An antibody Fv against the Enterocin A Immunity protein of Streptococcus suis

The starting design is an antibody Fv that sits on a largely helical face of its target, the Enterocin A Immunity protein of Streptococcus suis. All structures and effects on binding described here are computed predictions, and none comes from a laboratory measurement.

Target sequence: MKKANRKEFYSHLSALYQLSPEVISPVLREKLVEFAQKLDHSDNLYMLASQLSVYVNRELLEQAGKAPKELLDLASYIQELQVSHSRYMARLDNL

Starting design: VH: QVQLQESGPGLVKPSETLSLTCTVSGFSIDDSFLHWVRQAPGKGLEWLGVIFHDGITYYNTPFTSRLTISVDTSKNQFSLKLSSVTAADTAVYYCARRRRGALDHWGQGTLVTVSS VL: EIVLTQSPDFQSVTPKEKVTITCRASQSVSSELHWYQQKPDQSPKLLIKHASTLASGIPSRFSGSGSGTDFTLTINSLEAEDAATYYCQQSDRALNTFGQGTKLEIK

Co-folded model of the target and the binder:
């Protein structure tokens, strides 16, 4: 089960943000900074990932298969966190 | 003990570049963000921008063409440069640490006057 | 840009009174709203973080409330040392913003 890690989460945001400004939409670029700032106080990183996924998925759709590696890496990281969280919640229900 | 201290020339000529340093101690740069905020005499607080430990920056819209914020982790120093200054850039300049969402420690501020 | 509008701009108050300062955001900032106190010739000092959490070392007569767009800073039983300018700040967006400030003076 993958546990959320603030340093790993940040590294994905940073890697994508540091690409040339034209590579991703201005909306996603702004959200990367917004979410990076929220990492220092969010108690639920799975919720943060879920909120960010809306913008990441929209960007993937707009890129139409031309997405940069760093966007695909972030999307995979978010998906891993979402799967791990769902498995945890399912285990609590079986208690 | 968390400390932040701004330093730099108190007088800058119009059209030149304002350059300031914020020296920090008592905390790890890796888990904090550094913000720059200014206050013109008798006016309110104006947010200038933020820098992350790895050098990522985000600037207030009016300053995007003139402002550069940087970090030198080996010296525990952050820098601010504002180009093409005018009298409107006369202000007290603060650096402030962000932690857990809020600016919990501020430097004492340094007045920069833009005058010929 | 999120505009934060404080009310009132200025208030002259009697010691021991309850004082209420409001901050209204142009769009929801959830609970990412913070309050600072600035005394004359001093740096701002954090009072309240995340709308309602009292910062370390701040007297319990200070409190904050609200979420979304409407926020309130309350000083229960004002003391003379509370004469200062108060600012709200939002950190919900990449572009942080401050309110215009509320100046409190003692009658």
């Amino acid at each position: 089960m993958k546990k959320a890690n603030r340093k790993e989460f940040y590294s994905h945001l940073s890697a994508l943000y540091q690409l040339s400004p034209e590579v991703i939409s201005p909306v996603l670029r702004e959200k990367l900074v917004e979410f990076a700032q929220k990492l220092d106080h969010s108690d639920n990183l799975y919720m943060l990932a879920s909120q960010l996924s809306v913008y990441v998925n929209r960007e993937l759709l707009e890129q139409a298969g031309k997405a940069p590696k760093e966007l695909l890496d972030l999307a995979s990281y978010i998906q891993e966190l979402q799967v791990s969280h769902s498995r945890y919640m399912a285990r609590l229900d079986n208690l | 003990q968390v400390q932040l201290q701004e330093s730099g020339p108190g007088l800058v000529k119009p059209s030149e570049t304002l350059s300031l340093t914020c020296t920090v101690s008592g905390f790890s740069i890796d888990d904090s963000f550094l913000h720059w905020v200014r206050q013109a005499p008798g006016k309110g607080l104006e947010w200038l921008g933020v820098i992350f430990h790895d050098g990522i920056t985000y600037y207030n819209t009016p300053f995007t063409s003139r402002l550069t914020i940087s970090v030198d982790t080996s010296k525990n120093q952050f820098s601010l440069k504002l180009s093409s200054v005018t009298a409107a850039d006369t202000a007290v300049y603060y650096c402030a640490r962000r932690r857990r969402g809020a600016l919990d420690h501020w430097g004492q501020g340094t007045l920069v006057t833009v005058s010929s | 840009e999120i505009v934060l509008t404080q009310s009132p701009d200025f208030q002259s108050v009697t010691p021991k009174e309850k004082v209420t300062i409001t901050c209204r955001a142009s769009q929801s900032v959830s609970s990412e709203l913070h309050w600072y106190q600035q005394k004359p010739d001093q740096s701002p000092k954090l009072l309240i973080k995340h709308a309602s959490t009292l910062a370390s070392g701040i007297p319990s007569r200070f409190s904050g409330s609200g979420s979304g767009t409407d926020f309130t800073l309350t000083i229960n039983s004002l003391e003379a040392e509370d004469a200062a300018t108060y600012y709200c700040q939002q950190s919900d967006r990449a572009l942080n913003t401050f309110g215009q400030g509320t100046k409190l003076e003692i009658k």

Binder residues carry the label VH or VL, and residues without a chain label belong to the target. Numbering runs sequentially along each chain and follows no antibody scheme.

CDR-H2 covers one side of the site. VH Phe52 lies against Tyr10, Val33, Ala36 and Gln37, flanked by VH His53 on Tyr10 and VH Tyr58 on Val33. VH Asp54 hydrogen-bonds to Tyr10 and Ser14, VH Ile56 rests on Ser14, Tyr17 and Gln18, and the backbone of VH Thr57 bonds to Tyr17.

The other side is more polar. VH Phe33 lies over Gln37 and Asp40, while CDR-H3 holds Asp40 through a salt bridge from VH Arg98 and backbone hydrogen bonds from VH Arg100 and VH Gly101. VL Glu32 and VL His50 meet His41, VL Ala94 touches Val33, and VL Asp92 pairs with Lys38 close to the like charge of Glu34.

Step 1. The edit VH R99K exchanges one basic residue for another in CDR-H3, where the arginine only grazes Asp40. With R99K introduced, the predicted affinity for the target holds about steady. The lysine makes the same marginal contact, which suggests that the guanidinium group offers nothing special here. The starting design remains the parent.

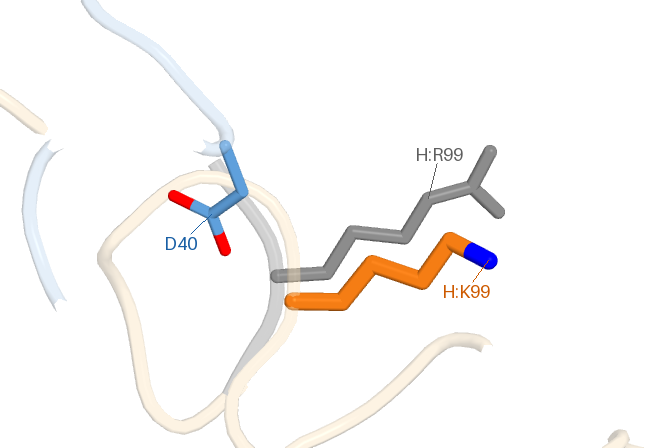
VH R99K beside Asp40, with the old side chain in gray, the new one in orange and the target in blue. Dashes in these pictures mark polar contacts in a single prediction; the description keeps to bonds found in a majority of the models.

Step 2. VH R99G removes the side chain of the same arginine at the fringe of Asp40. Versus the parent, R99G is predicted to bind better. Glycine also scarcely reaches Asp40, but elsewhere the backbone of VL Ala94 gains a hydrogen bond to Gln37. The benefit is probably indirect, with less bulk or a freer backbone letting the loops settle against the target. The edit is carried forward into the new parent.

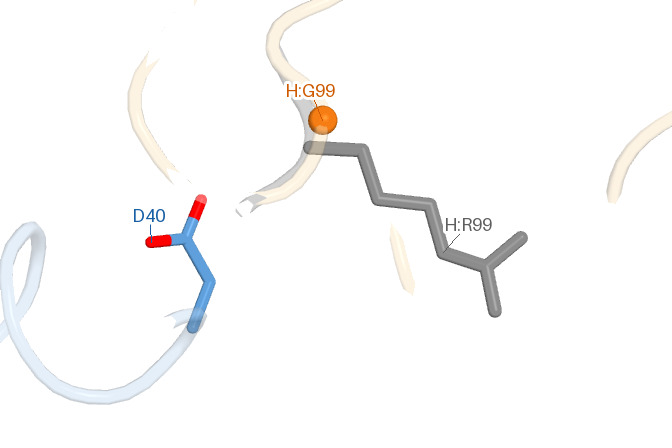
VH R99G, shown with target Asp40.

Step 3. VH Y58H puts a smaller, more polar ring in CDR-H2, where the parent's tyrosine lies against Glu30 and Val33. In summary, Y58H is a predicted setback. Histidine keeps the contact with Val33 but loses Glu30, and the bond from VL Ala94 to Gln37 disappears. The length of tyrosine seems necessary to span this turn of the target helix.

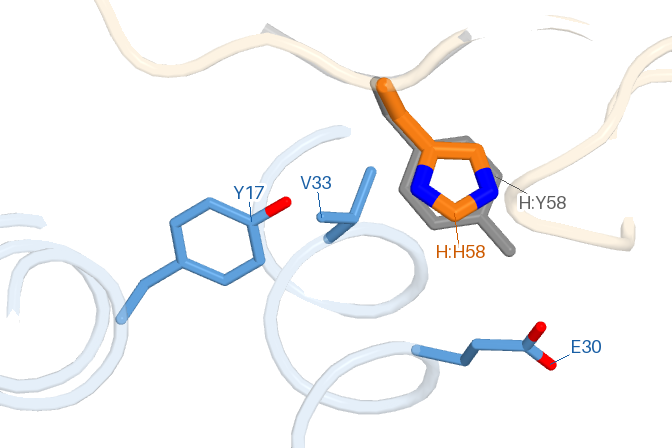
VH Y58H among target Tyr17, Glu30 and Val33.

Step 4. VH G101L adds a branched side chain to a CDR-H3 glycine whose backbone hydrogen-bonds to Asp40. What G101L does to modelled binding is weaken it greatly. Leucine rests on His41, and VH Arg98 gains a hydrogen bond to that residue, but the backbone bonds from VH positions 100 and 101 to Asp40 are gone. VH Arg98 also loses its packing against Gln37, and VL His50 leaves His41. The added bulk probably distorts a turn that needs to lie close to the target.

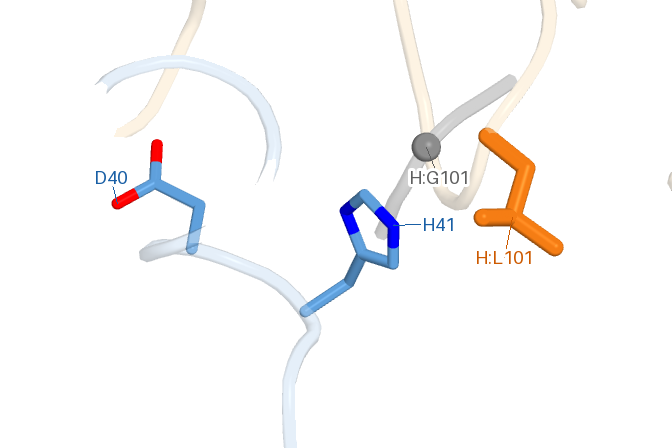
VH G101L next to target Asp40 and His41.

Step 5. VH F52L replaces the CDR-H2 ring seated among Tyr10, Val33, Ala36 and Gln37 with an aliphatic side chain. According to the prediction, the F52L variant binds worse than the parent. Leucine reaches only Tyr10, and VL Ala94 loses its bond to Gln37. Hydrophobic character alone appears insufficient for a patch that the flat phenyl ring covers from side to side.

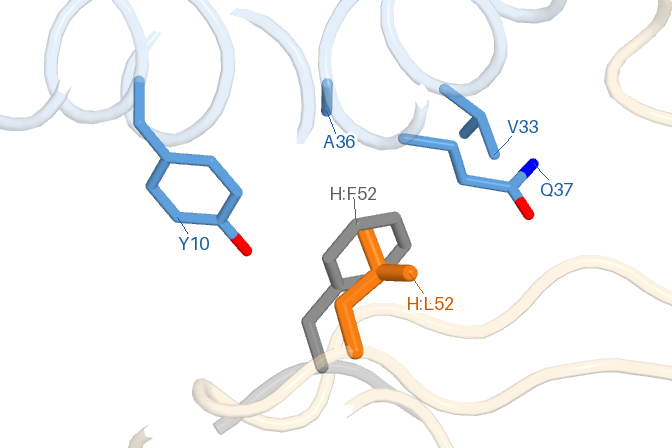
VH F52L with target Tyr10, Val33, Ala36 and Gln37.

Step 6. VL A94R brings a long, charged side chain into CDR-L3, where alanine touches Glu30 and Val33 and bonds to Gln37 through its backbone. The computed verdict on A94R is strongly unfavorable. No reliable bound arrangement emerges, so there are no new contacts to explain the result. Although the nearby glutamates might seem to invite a positive charge, there may be too little room for arginine.

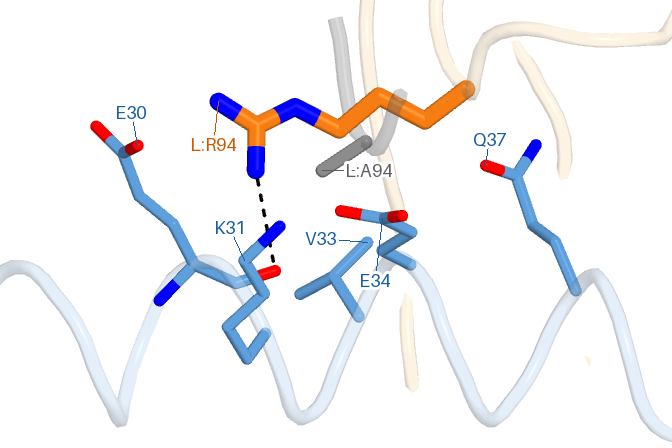
VL A94R and target Glu30, Lys31, Val33, Glu34 and Gln37.

Step 7. VH R98Y replaces the CDR-H3 arginine that forms a salt bridge with Asp40 and lies along Gln37, hydrogen-bonding to its side chain and backbone. With R98Y introduced, the predicted affinity falls. Tyrosine keeps the bond to the Gln37 backbone and touches Gln37 and Asp40, but the salt bridge and side-chain bond are lost. VL His50 gains a hydrogen bond to His41, while VL Glu32 stops packing there, and VH Phe33 and VL Ala94 lose their hold on Gln37. A neutral ring is presumably a poor substitute for a cation beside Asp40.

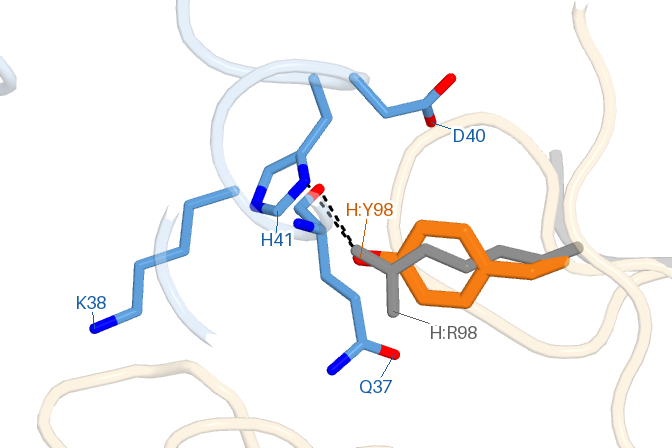
VH R98Y facing target Gln37, Lys38, Asp40 and His41.

Step 8. VH R100K alters a CDR-H3 residue that leans on His41 and bonds to Asp40 through its backbone. Versus the parent, R100K is expected to bind about equally well. Lysine retains the backbone bond and gives up the packing against His41, which therefore seems to contribute little. The parent keeps its arginine.

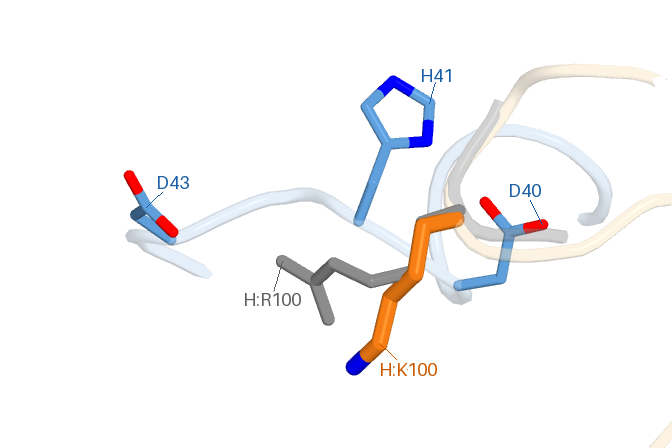
VH R100K near target Asp40, His41 and Asp43.

Step 9. VL E32Y places an aromatic ring in CDR-L1, where glutamate both touches His41 and hydrogen-bonds to it. The prediction for E32Y amounts to a setback. Tyrosine lies against Lys38 instead, and a new bond from VL His50 to His41 apparently does not compensate. An acidic side chain may suit the neighborhood of a histidine and a lysine better than a bulky neutral one.

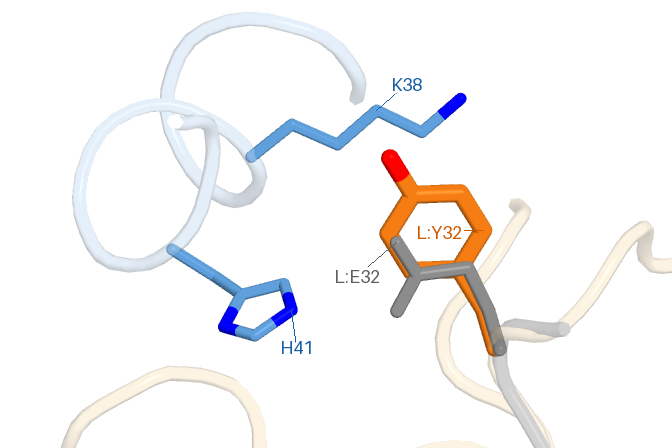
VL E32Y with target Lys38 and His41.

Step 10. VH H35Y lengthens a CDR-H1 residue that, as histidine, makes only glancing contact with Gln37. What H35Y does to predicted binding is strengthen it. Tyrosine hydrogen-bonds to Gln37, VL Asn96 gains a bond to the same residue, and VH Arg98 gains one to His41. The likely reason is reach: the phenolic hydroxyl gets close enough to join a polar network around the glutamine. The parent now carries VH R99G+H35Y.

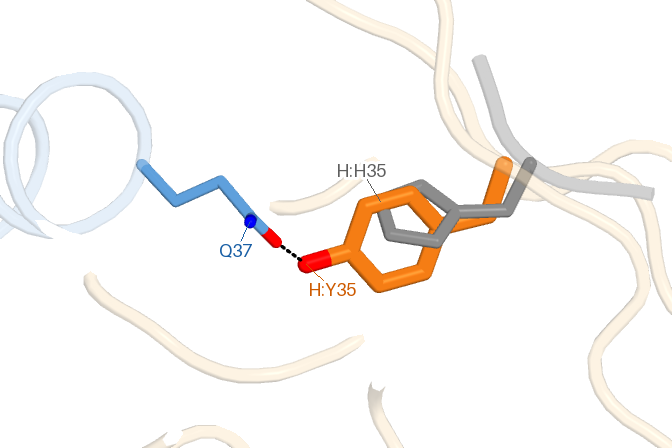
VH H35Y beside target Gln37.

Step 11. VH Y35S swaps the newly placed tyrosine, with its bond to Gln37, for a short side chain that also bears a hydroxyl. According to the prediction, the Y35S variant binds far worse than the parent. Serine makes no lasting contact with the target. The bonds from VL Asn96 to Gln37 and from VH Arg98 to His41 vanish, as does the packing of VH Phe33 on Gln37. The ring appears to matter both for positioning the hydroxyl and for supporting its neighbors.

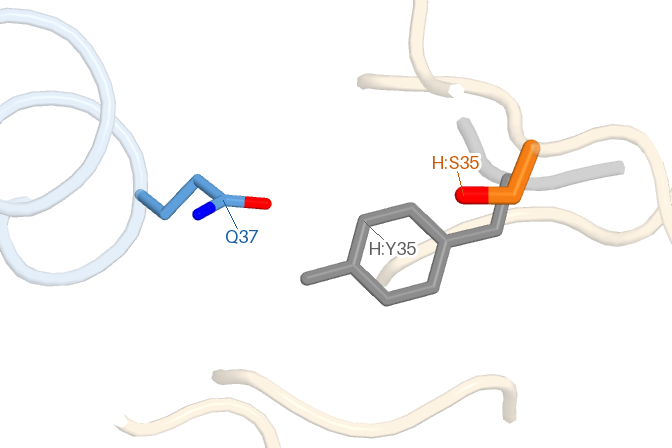
VH Y35S beside target Gln37.

Step 12. VL H50S trims the CDR-L2 histidine that rests against His41. Evaluated for its effect on modelled binding, H50S comes out neutral. Serine has no consistent contact with the target, while VL Ala94 picks up packing on Glu30. The contact between the histidines seems either minor or easily offset, and the edit is not kept.

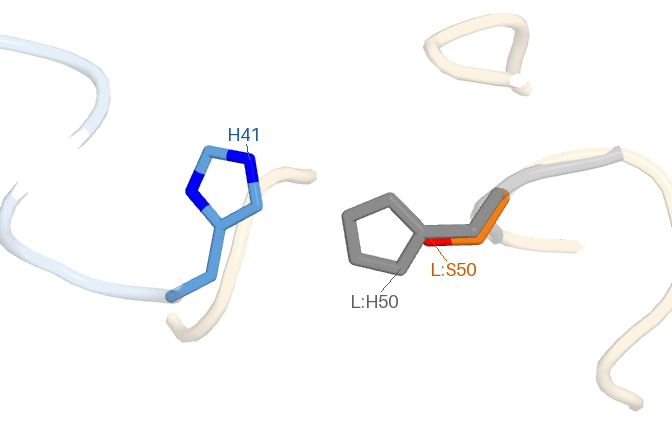
VL H50S, shown with target His41.

Step 13. VH G99K restores a long, basic side chain where glycine hardly meets Asp40. With G99K introduced, the computed affinity falls sharply. Lysine itself still only brushes Asp40, but VH Phe33 loses its packing there, and the bonds from VH Tyr58 to Glu30 and from VH Arg98 to His41 break. This agrees with step 1, where lysine merely replaces another long cation. Either residue probably disturbs the seating of the surrounding loops in a way that glycine avoids.

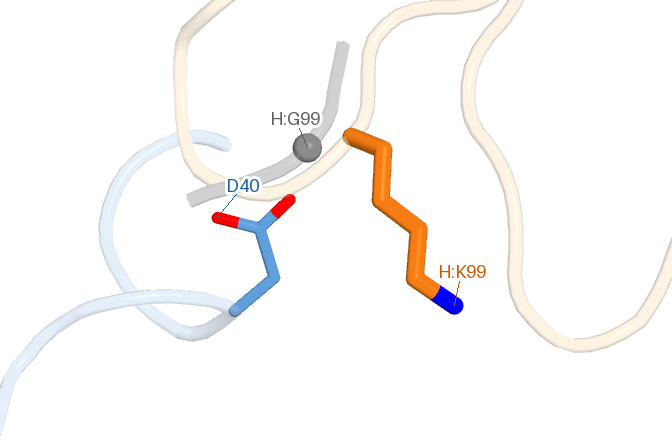
VH G99K next to target Asp40.

Step 14. VH R100H replaces an arginine that, in the present parent, forms a salt bridge with Asp43 as well as its backbone bond to Asp40. Versus the parent, R100H is predicted to bind about as well. Histidine keeps neither interaction and only skims Asp40 and His41. The contacts do not explain this tolerance, though salt bridges exposed to water often yield little net energy. The parent is unchanged.

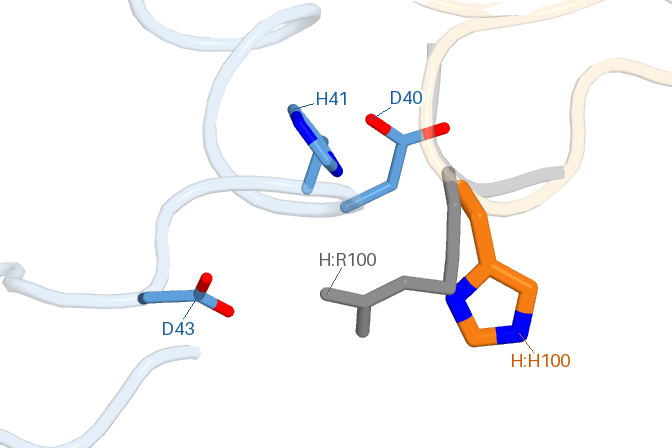
VH R100H with target Asp40, His41 and Asp43.

Step 15. VL H50Y puts a larger ring in place of the histidine lying on His41. In sum, H50Y is a neutral change in the prediction. Tyrosine also lies on His41, and VL Glu32 trades its hydrogen bond to His41 for a salt bridge with Lys38. The bonds from VH Arg98 to His41 and from the VH Arg100 backbone to Asp40 are lost. This edge of the interface seems able to rearrange at little cost, and the parent retains histidine.

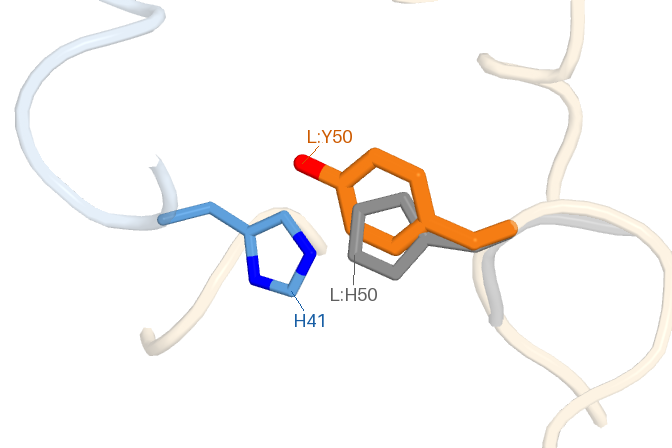
VL H50Y beside target His41.

Step 16. VH F52W enlarges the ring that contacts Tyr10, Val33, Ala36 and Gln37. The predicted effect of F52W is to weaken binding greatly. Tryptophan touches Tyr10 and hydrogen-bonds to it, but leaves the rest of the patch. VH His53 comes off Tyr10, VH Ile56 comes off Gln18, and VH Phe33 exchanges Asp40 for Ala36, while VL Ala94 gains contact with Glu30. Taken with step 5, this suggests a site selective for shape, which leucine underfills and tryptophan crowds.

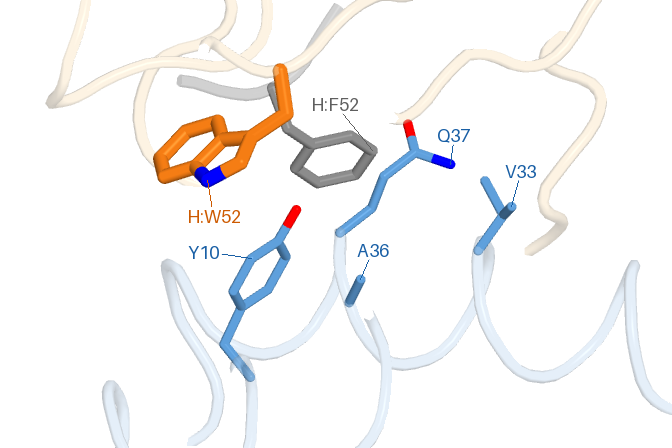
VH F52W among target Tyr10, Val33, Ala36 and Gln37.

Step 17. VH R100Y substitutes a neutral aromatic residue for the arginine that pairs with Asp43 and bonds through its backbone to Asp40. According to the prediction, the R100Y variant binds much as the parent does. Tyrosine preserves the backbone bond and lies against Asp40 and His41, while the salt bridge and the bond from VH Arg98 to His41 are lost. Since lysine and histidine fare similarly, the side chain here appears to matter little. The edit is not carried forward.

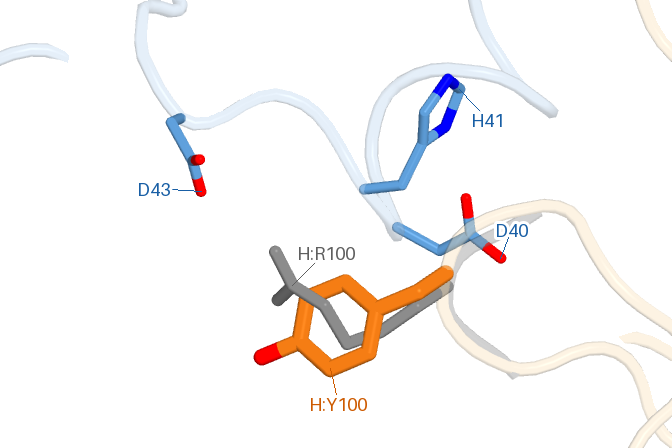
VH R100Y near target Asp40, His41 and Asp43.

Step 18. VH Y58S shortens the tyrosine that now hydrogen-bonds to Glu30 while resting on Val33. The computed call on Y58S is strongly unfavorable. Serine still touches Val33 but makes no bond to Glu30, and the bonds from VH Arg98 to His41 and from VL Asn96 to Gln37 also go. As with histidine in step 3, a shorter residue probably cannot reach Glu30, and the effect seems to spread across the interface.

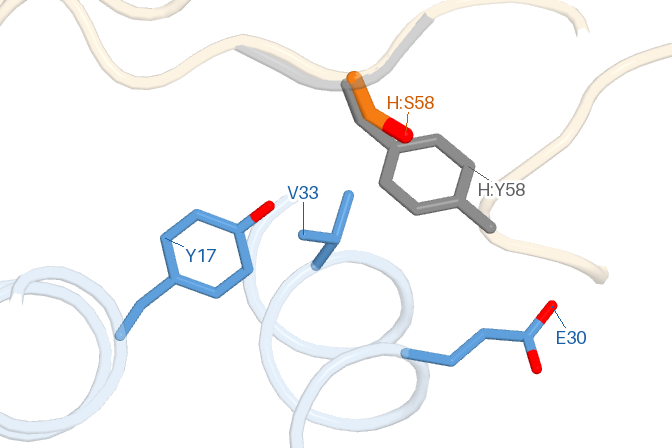
VH Y58S with target Tyr17, Glu30 and Val33.

The best design overall is the parent established in step 10, VH R99G+H35Y, which is predicted to bind far better than the starting design. Its interface is modelled with confidence, although whether it really binds is unknown.

Final design: VH: QVQLQESGPGLVKPSETLSLTCTVSGFSIDDSFLYWVRQAPGKGLEWLGVIFHDGITYYNTPFTSRLTISVDTSKNQFSLKLSSVTAADTAVYYCARRGRGALDHWGQGTLVTVSS VL: EIVLTQSPDFQSVTPKEKVTITCRASQSVSSELHWYQQKPDQSPKLLIKHASTLASGIPSRFSGSGSGTDFTLTINSLEAEDAATYYCQQSDRALNTFGQGTKLEIK

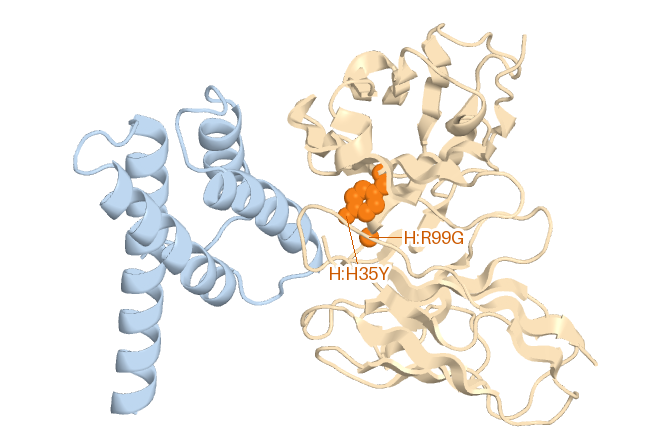
The whole final complex, with the target in pale blue, the binder in pale orange and the positions changed by VH R99G+H35Y as orange spheres.

The predictions favor a binder that surrounds Gln37 with hydrogen-bonding partners and meets Asp40 with a positive charge. Tyrosine at VH 35, arginine at VH 98, VL Asn96 and the backbone of VL Ala94 supply these interactions. Beside them, the patch formed by Tyr10, Val33 and Ala36 is best matched by phenylalanine at VH 52, and the span from Val33 to Glu30 by tyrosine at VH 58. Near His41, glutamate is preferred to tyrosine at VL 32.

The predictions also favor small residues where the loops seem to need room: glycine at VH 99 and VH 101, and alanine at VL 94. They argue against adding bulk at those positions, shortening the tyrosines at VH 35 and VH 58, resizing VH Phe52 or removing the charge of VH Arg98. VH 100 and VL 50 accept every replacement tried without a predicted gain, so they offer the most freedom of choice.